Mutating a minibinder against a PET hydrolase/cutinase-like protein

The target was a PET hydrolase/cutinase-like domain-containing protein from Pseudonocardiaceae.

Target sequence: MLDGAKYSIAENTRSGSVFQAHIDTAEVAAAGYSQGGGGAIAAGADPLVKTTIPIMPGPQGTEKALHGPAFYVSGQADIIVPAFYVRARFTATSQVPAVYGQLAGATHFLQGDTRYRLLGAITAWLQYHLTGDQAAKNVFHGPNPDLRRDTAAWSAFDRNSKADGV

Starting binder sequence: MFFFHGYYFIKTDNKYLLLRPNPSGKYWLIRISSDLELLFDIAFDQIDKQIENGGKDIPPTNDEDSDVKEVEIEFSQ

Backbone model:
Amino acid sequence: MLDGAKYSIAENTRSGSVFQAHIDTAEVAAAGYSQGGGGAIAAGADPLVKTTIPIMPGPQGTEKALHGPAFYVSGQADIIVPAFYVRARFTATSQVPAVYGQLAGATHFLQGDTRYRLLGAITAWLQYHLTGDQAAKNVFHGPNPDLRRDTAAWSAFDRNSKADGV
Amino acid sequence: MFFFHGYYFIKTDNKYLLLRPNPSGKYWLIRISSDLELLFDIAFDQIDKQIENGGKDIPPTNDEDSDVKEVEIEFSQ
């Protein structure tokens, strides 16, 4: 390993010119939208995945297999993956901290301002869980989380008891 | 059931790696950056392209960004 290097990427000509990525001392987050949201929950069964962000998730994955905090996102007007279905998956996630946010007015296709509001929340989640950023933590946790207060952007907010104790 | 639109955000040192699982059981390494918001924008742009393509996955290697690599990943602690 080069001094200070935490990853390397090299071509493996024995494997048909496939690159190898060696990654040291990593914090791993899995996020996904729709089918990829279900995929993120499925990926979360791997103990290496420290946190997951299932966005309007499809049916894949096992909530009880998650090893770290989860941020479930639904759209208030989503008729493809209805918000009640996403909330049920959030509720089933009881063994790790879990947060639920419903985007006001959002359809399954994340049009307009909805995309930017989601981007901000997901960035904050990753900043908190991958770097420990205290301001980002307060978006979701503590007695007065920013997501709960921003009712123009988030038509619903919830978190489980494990997220309350964070 | 089959179409996976998931992403891995991996923090190592002070850099972030954006990866996407592929059908061969490997990953596409899409971008390395210290700018986490940029990586999420890139992931969303790929999702937009998939939606425009009727919901079908578009490999990131079809993008004009030639830096995407197919990788096998080995983690170490």
């Amino acid at each position: 390993m080069l001094d200070g290097a935490k990853y390397s990427i090299a071509e493996n000509t024995r494997s048909g010119s496939v690159f190898q990525a060696h990654i040291d001392t990593a914090e791993v987050a899995a996020a996904g939208y729709s089918q990829g949201g279900g995929g993120a929950i499925a990926a979360g069964a791997d103990p290496l995945v420290k946190t997951t962000i299932p966005i309007m998730p499809g049916p894949q994955g096992t909530e009880k297999a998650l090893h770290g905090p989860a941020f479930y996102v639904s759209g208030q007007a989503d008729i493809i993956v209805p918000a009640f279905y996403v909330r049920a998956r959030f509720t089933a996630t009881s063994q790790v901290p879990a947060v639920y946010g419903q985007l006001a007015g959002a359809t399954h296709f994340l049009q307009g301002d909805t995309r930017y509001r989601l981007l901000g929340a997901i960035t904050a989640w990753l900043q908190y869980h991958l770097t420990g950023d205290q301001a980002a933590k307060n978006v979701f946790h503590g007695p007065n989380p920013d997501l709960r207060r921003d009712t123009a952007a988030w038509s619903a907010f919830d978190r489980n008891s494990k997220a309350d104790g964070v | 059931m089959f179409f996976f639109h998931g992403y891995y955000f991996i923090k190592t040192d002070n850099k972030y790696l954006l990866l996407r699982p592929n059908p061969s059981g490997k990953y596409w390494l899409i971008r390395i950056s210290s700018d986490l918001e940029l990586l999420f924008d890139i992931a969303f742009d790929q999702i937009d392209k998939q939606i425009e393509n009727g919901g079908k996955d578009i490999p990131p290697t079809n993008d004009e960004d030639s830096d995407v690599k197919e990788v096998e990943i080995e983690f170490s602690q």

Every structure and binding outcome described here came from computation rather than experiment.

Trial 1. The starting binder, which served as the first reference, received F9Y+L29P+F75Y+Q77N. F9 had paired its backbone with target A29 and packed against target A31 and L126. L29 had touched target I9, F75 target I23, V28 and L48, and Q77 very little. The variant was predicted to bind about as strongly as the reference, which was retained. The binder shifted and all four positions made little or no contact, although binder F40 reached target R115 and L118, perhaps offsetting the losses.

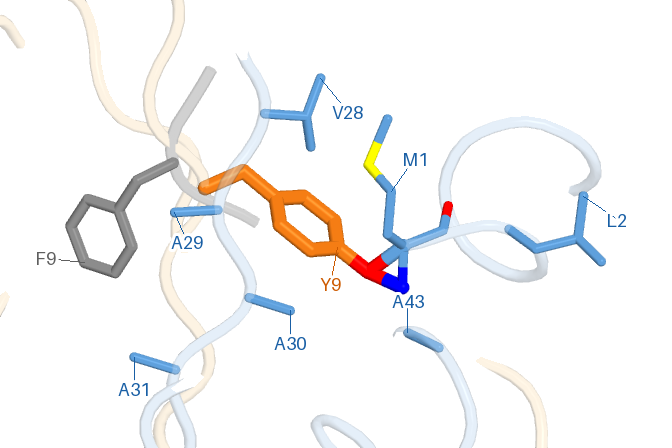
F9Y, with the old side chain in gray, the new in orange, and target residues including A29, A30, A31 and A43 in blue. Here and below, any dashes link polar atoms that lie close in one sampled model; the text counts only contacts that most of the models share.

Trial 2. F3Y+I58V+K69E+E74D altered four loop residues. F3 had grazed target Q35, I58 had no lasting contact, K69 lay against target F19, and E74 hydrogen-bonded to target A21, H22 and I23. The substitutions reduced predicted affinity and were discarded. Y3 reached target G39, but the binder moved, E69 left target F19 and D74 lost its bonds. Loosening of this C-terminal stretch may have been responsible.

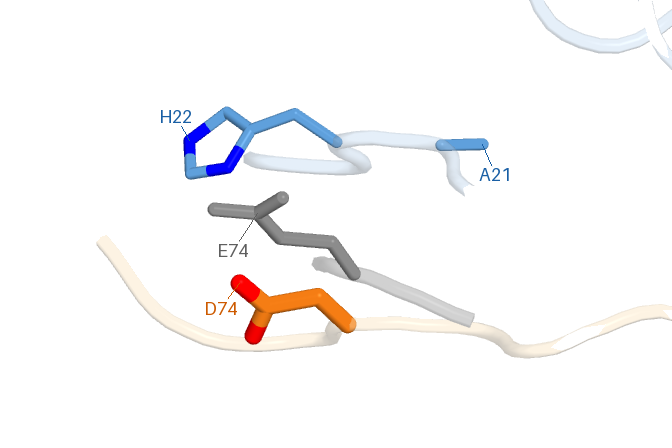
E74D beside target A21 and H22.

Trial 3. I73M replaced a loop isoleucine that rested on target I23. Under this mutation, predicted affinity held steady, and the reference stayed. In a shifted pose, M73 lay against target Y7, apparently trading one hydrophobic contact for another.

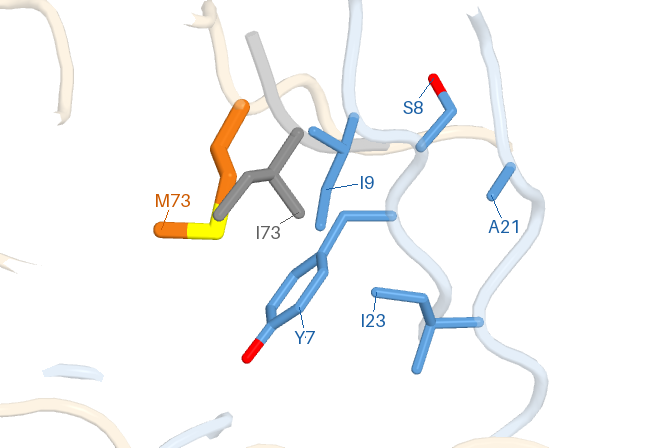
I73M with target Y7, I9 and I23.

Trial 4. T12I changed a loop threonine that hydrogen-bonded to the backbone of target K6 and D24 and touched target Y7 and I23. The prediction, in short, was little change, so the mutation was not kept. Lacking a hydroxyl, I12 held only target I23. The binder moved and its residues 71 to 73 found new contacts, which may have compensated.

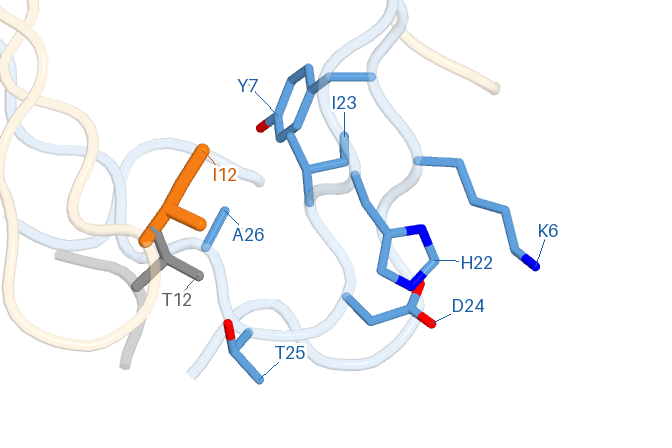
T12I among target K6, Y7, I23 and D24.

Trial 5. E74D was tried alone, shortening the glutamate that bonded to target A21, H22 and I23. This variant was predicted to bind less strongly than the reference and was dropped. D74 paired with the backbone of target S8 instead, and binder Y8 and F9 lost some packing as the pose changed. The cost seemed to lie in this rearrangement, since the charge was unchanged.

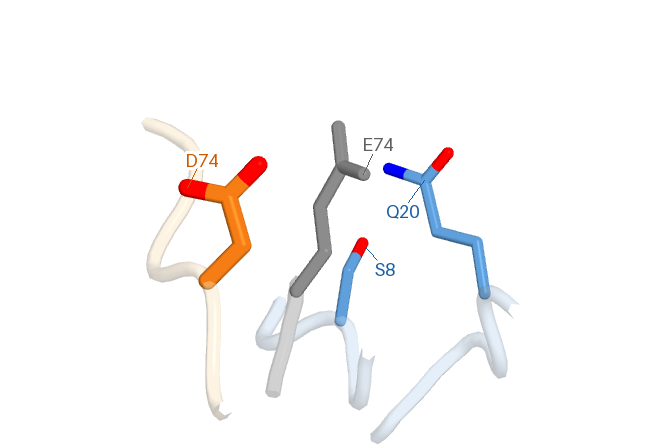
E74D with target S8 and Q20, the old binder overlaid on the new pose.

Trial 6. F3M replaced the phenylalanine that only brushed target Q35. The substitution was roughly neutral for predicted affinity and was not adopted. M3 found no lasting partner, suggesting that this position contributed little.

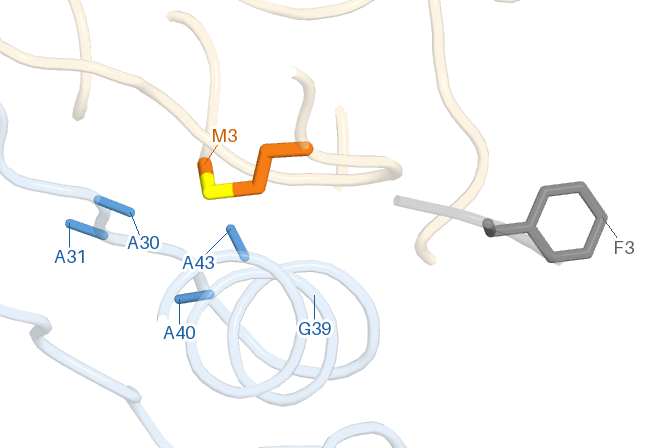
F3M with target A30, A31, G39, A40 and A43, the old binder overlaid on the new pose.

Trial 7. D13W put a large aromatic residue in place of a loop aspartate that lay against target K6. Predicted affinity went up, and the variant became the reference. Yet W13 had no consistent contact with the target, and binder Y8 and T12 lost interactions. The contacts did not explain the gain.

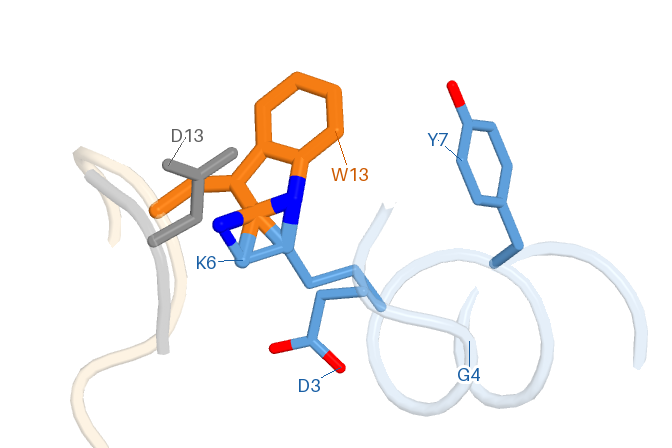
D13W near target D3, G4, K6 and Y7.

Trial 8. G6E+F40L+I51Y changed a loop residue and two in the helix. G6 had skimmed target A31, G32 and G36, F40 had packed against target L119, I122, T123 and L126, and I51 had just reached target Y33 and F109. Better binding was predicted, and all three mutations were carried forward. E6 lay against target G39 and A40, while L40 kept target I122 and T123. Y51 packed against target Y33 and F109 and hydrogen-bonded to the former. A tyrosine offers both a ring and a hydroxyl, which plausibly suited this aromatic patch, but the credit could not be divided among the three.

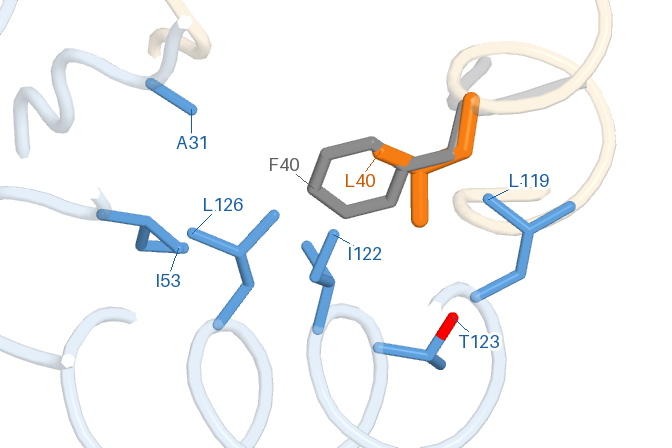
F40L against target L119, I122, T123 and L126.

Trial 9. F3W+I73M+E74R altered residues that were peripheral in the current reference: F3 grazed target Q35, I73 had no regular partner, and E74 brushed target Q20. The variant was predicted to bind about as well as the reference and was set aside. W3 remained marginal, M73 touched target Y7, and R74 made a backbone bond to target S8. These additions at the rim apparently counted for little.

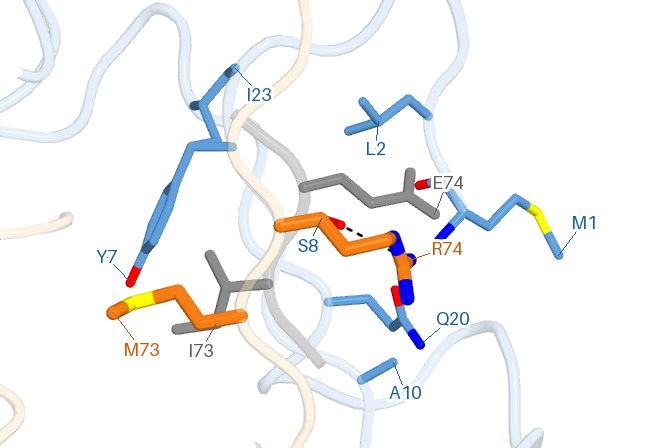
E74R and I73M with target Y7, S8, Q20 and I23.

Trial 10. L36K+F44H+E72D changed two helix residues and a loop residue. L36 had packed against target L126, and F44 against target L110, R115 and L119, while E72 had been free of the target. The substitutions sharply reduced predicted affinity and were rejected. The binder shifted, K36 moved to target T131, H44 kept only target L119, and D72 remained unengaged. Putting charged and polar groups against a largely hydrophobic target helix was the likely cause, although no mutation was tested alone.

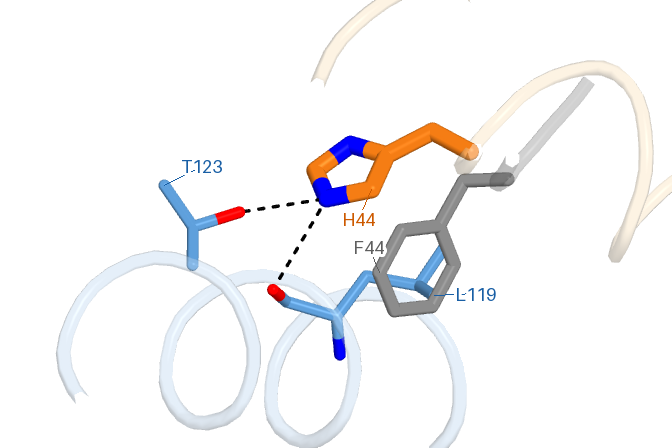
F44H with target L119 and T123, the old binder overlaid on the new pose.

Trial 11. The next combination was F4H+K11F+K15Y+I32E. F4 had touched target Y33 and bonded to the backbone of target G36. K11 had paired with the backbone of target E27 and lain against target L130 and T131, while K15 and I32 had no stable contacts. Predicted affinity fell steeply, and the reference stood. F11 moved to target I23 and V28, the other new residues made little or no contact, and binder Y7 lost its backbone bond to target A31. Disrupted pairing between the binder and target strands probably explained much of the loss.

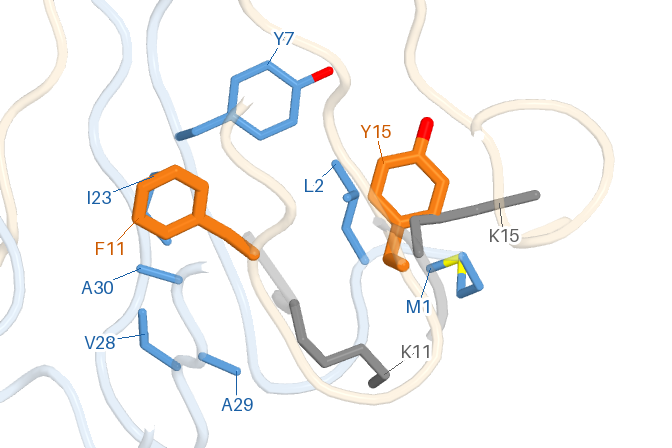
K11F and K15Y with target Y7, I23, V28 and A29, the old binder overlaid on the new pose.

Trial 12. K11F+D41E+E72M again replaced the lysine that held target E27, L130 and T131. D41 had grazed target L119, and E72 had no partner. The prediction was much worse binding, and the variant was discarded. E41 reached target L119 and M72 paired with target F19 and A21, but F11 lost contact, and binder M1 took over the bonding to target E27 and A29. The strand thus appeared out of register. K11F was common to this trial and the previous one, which cast suspicion on it without isolating it.

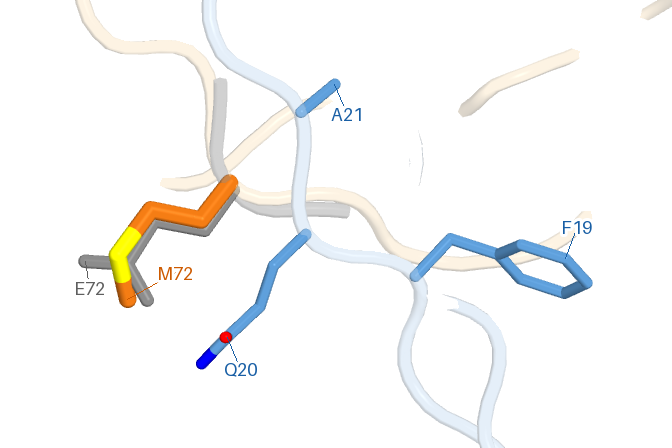
E72M with target F19, Q20 and A21, the old binder overlaid on the new pose.

Trial 13. E6G+L40I+Y51I restored two starting residues and put isoleucine at position 40. E6 had touched target G39 and A40, L40 target I122 and T123, and Y51 target Y33 and F109. The variant was predicted to bind far less strongly than the reference and was dropped. G6 made only glancing contact, I51 kept the packing but lost the hydrogen bond to target Y33, and I40 lay against target L119, T123 and L126. The result supported the trial 8 mutations as a group, though the branching of isoleucine may also have fitted the helix poorly.

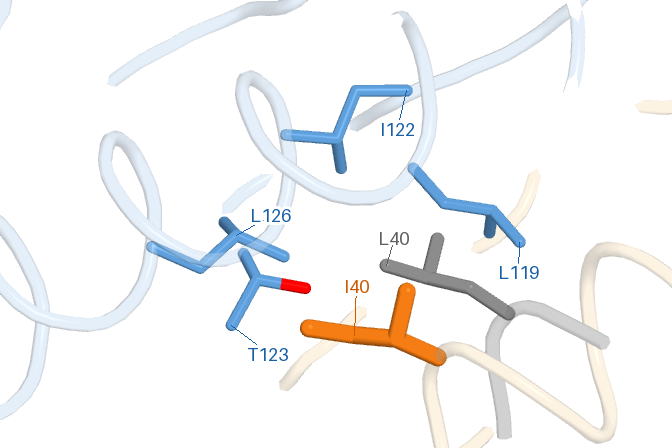
L40I against target L119, I122, T123 and L126.

Trial 14. K15E reversed the charge of a strand residue with no lasting target contact. The substitution was about neutral for predicted affinity, and the reference was unchanged. E15 also stayed clear of the target, which probably explained the tolerance.

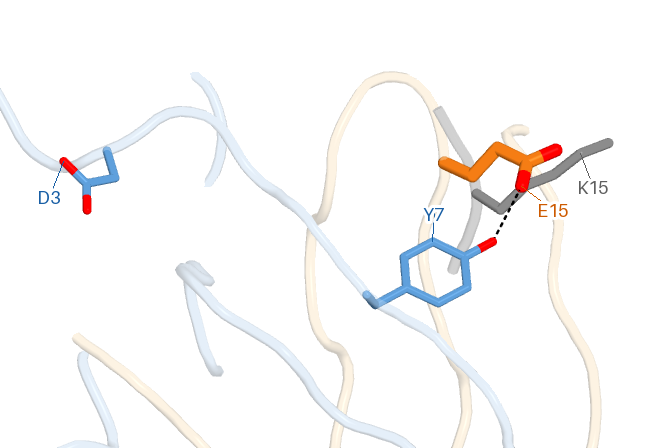
K15E with target D3 and Y7.

Trial 15. W13D+K15E+I32E+E74D placed acidic residues at four positions. Of the old residues, only E74 had even lightly touched the target, at Q20. Under these mutations, predicted affinity rose, and the variant became the reference. D13 and E15 remained unengaged, E32 hydrogen-bonded to target S8, and the backbone of D74 bonded to target Q20. Binder L17 also reached target F19, and binder F75 paired with the backbone of target L48. Better seating of the C-terminal loop may have helped. Since E74D alone had lowered predicted affinity in trial 5, its effect seemed to depend on context, and tryptophan at position 13 was evidently dispensable here.

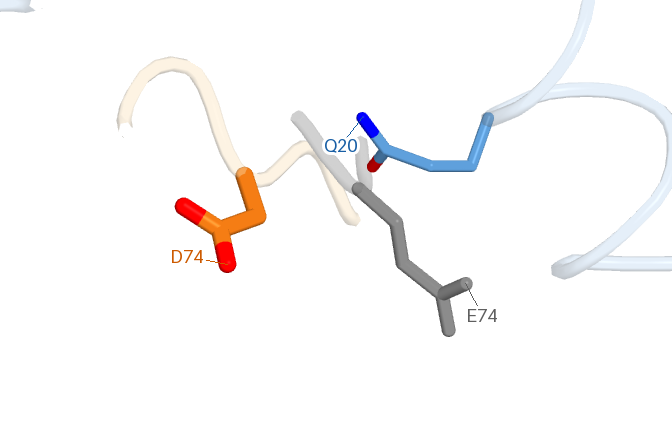
E74D beside target Q20, the old binder overlaid on the new pose.

Trial 16. Y7E+E32V+F75Y changed three interface residues. Y7 had paired with the backbone of target A31, and E32 had bonded to target S8. F75 had nestled among target I23, V28, D46 and L48, with a backbone bond to the last. Worse binding was predicted, so the reference was kept. E7 preserved its backbone bond, but V32 lost contact and Y75 touched only target L48. Binder L17, V71 and I73 also left target F19. Both the lost bond to target S8 and the loosened loop could have contributed.

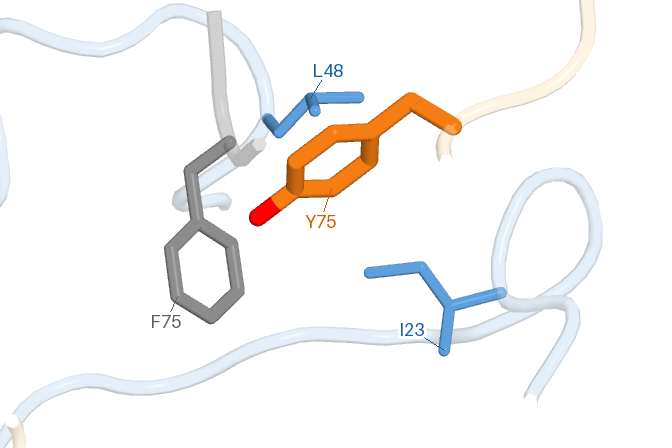
F75Y with target I23 and L48, the old binder overlaid on the new pose.

Trial 17. L40D replaced the helix leucine that packed against target I122 and T123. The variant was predicted to bind less strongly than the reference and was not kept. D40 touched target L119 and I122 and hydrogen-bonded to target T123, while the binder's C-terminal loop lost contacts. The new bonds probably could not repay the cost of removing a carboxylate from water and placing it among hydrophobic residues.

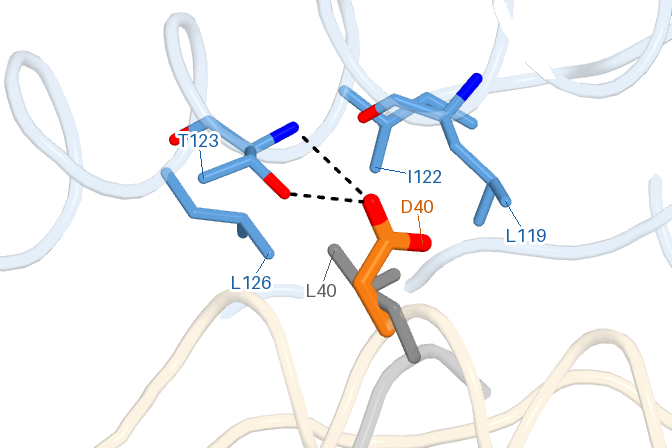
L40D against target L119, I122, T123 and L126.

Trial 18. F4H+K69M+F75Y+S76V altered both ends of the binder. F4 had held target Y33 and G36, and F75 the patch around target L48. K69 had been free, and S76 had brushed target D46 and P47. The substitutions reduced predicted affinity and were discarded. H4 kept its predecessor's contacts and added target S34, and M69 and V76 had none. The binder shifted and Y75 again held only target L48. Its hydroxyl may have suited this mostly nonpolar patch poorly, although F75Y was never tested alone and had been part of a neutral combination in trial 1.

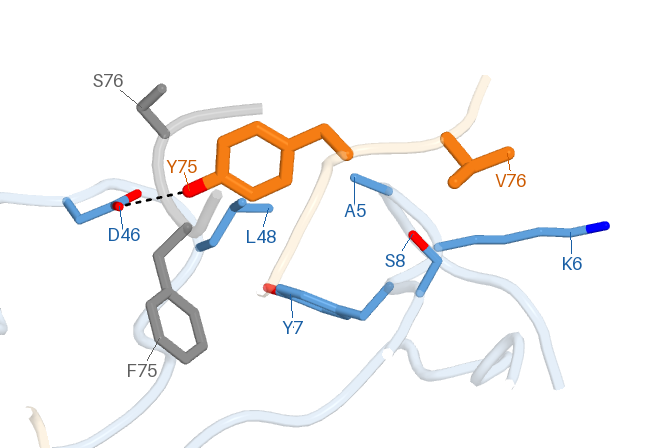
F75Y and S76V with target Y7, S8, D46 and L48, the old binder overlaid on the new pose.

The best design was that of trial 15, which differed from the start by G6E+K15E+I32E+F40L+I51Y+E74D. It had a confidently modelled interface and was predicted to bind far better than the starting binder.

Final binder sequence: MFFFHEYYFIKTDNEYLLLRPNPSGKYWLIRESSDLELLLDIAFDQIDKQYENGGKDIPPTNDEDSDVKEVEIDFSQ

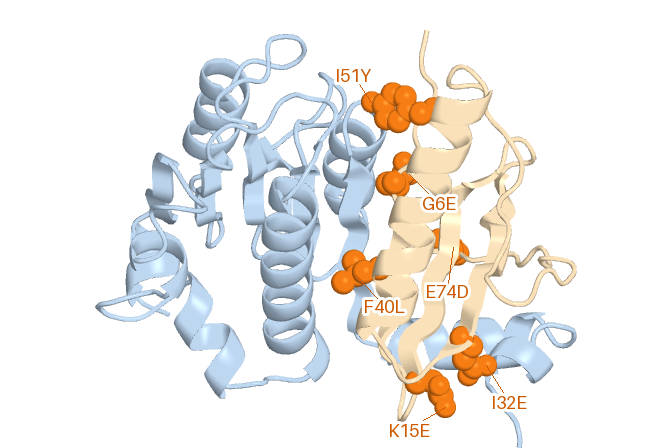
The final complex, with the target in pale blue, the binder in pale orange, and side chains that differ from the start as orange spheres.

The predictions favored a binder strand held in register, with the backbones of Y7, F9 and K11 paired to target A31, A29 and E27. Hydrophobic side chains at binder positions 8 to 10 covered the adjoining surface, and lysine at 11 reached target L130 and T131. On the binder helix, they favored nonpolar L36, L40 and F44 against target L119, I122, T123 and L126, with acidic D48 forming a salt bridge to target R115. Tyrosine at 51, against target Y33 and F109, was favored together with leucine at 40 and glutamate at 6.

At the edges, the preferred design had binder E32 bonded to target S8 and F75 seated among target I23, V28 and L48. Binder positions 3 and 15 tolerated change, while the effects at 13 and 74 varied with context. The predictions argued most directly against an acidic residue at 40, despite its added hydrogen bonds. On the evidence of combined mutations, they also disfavored polar residues at 36 and 44, phenylalanine at 11 and, once the C-terminal loop was seated, tyrosine at 75.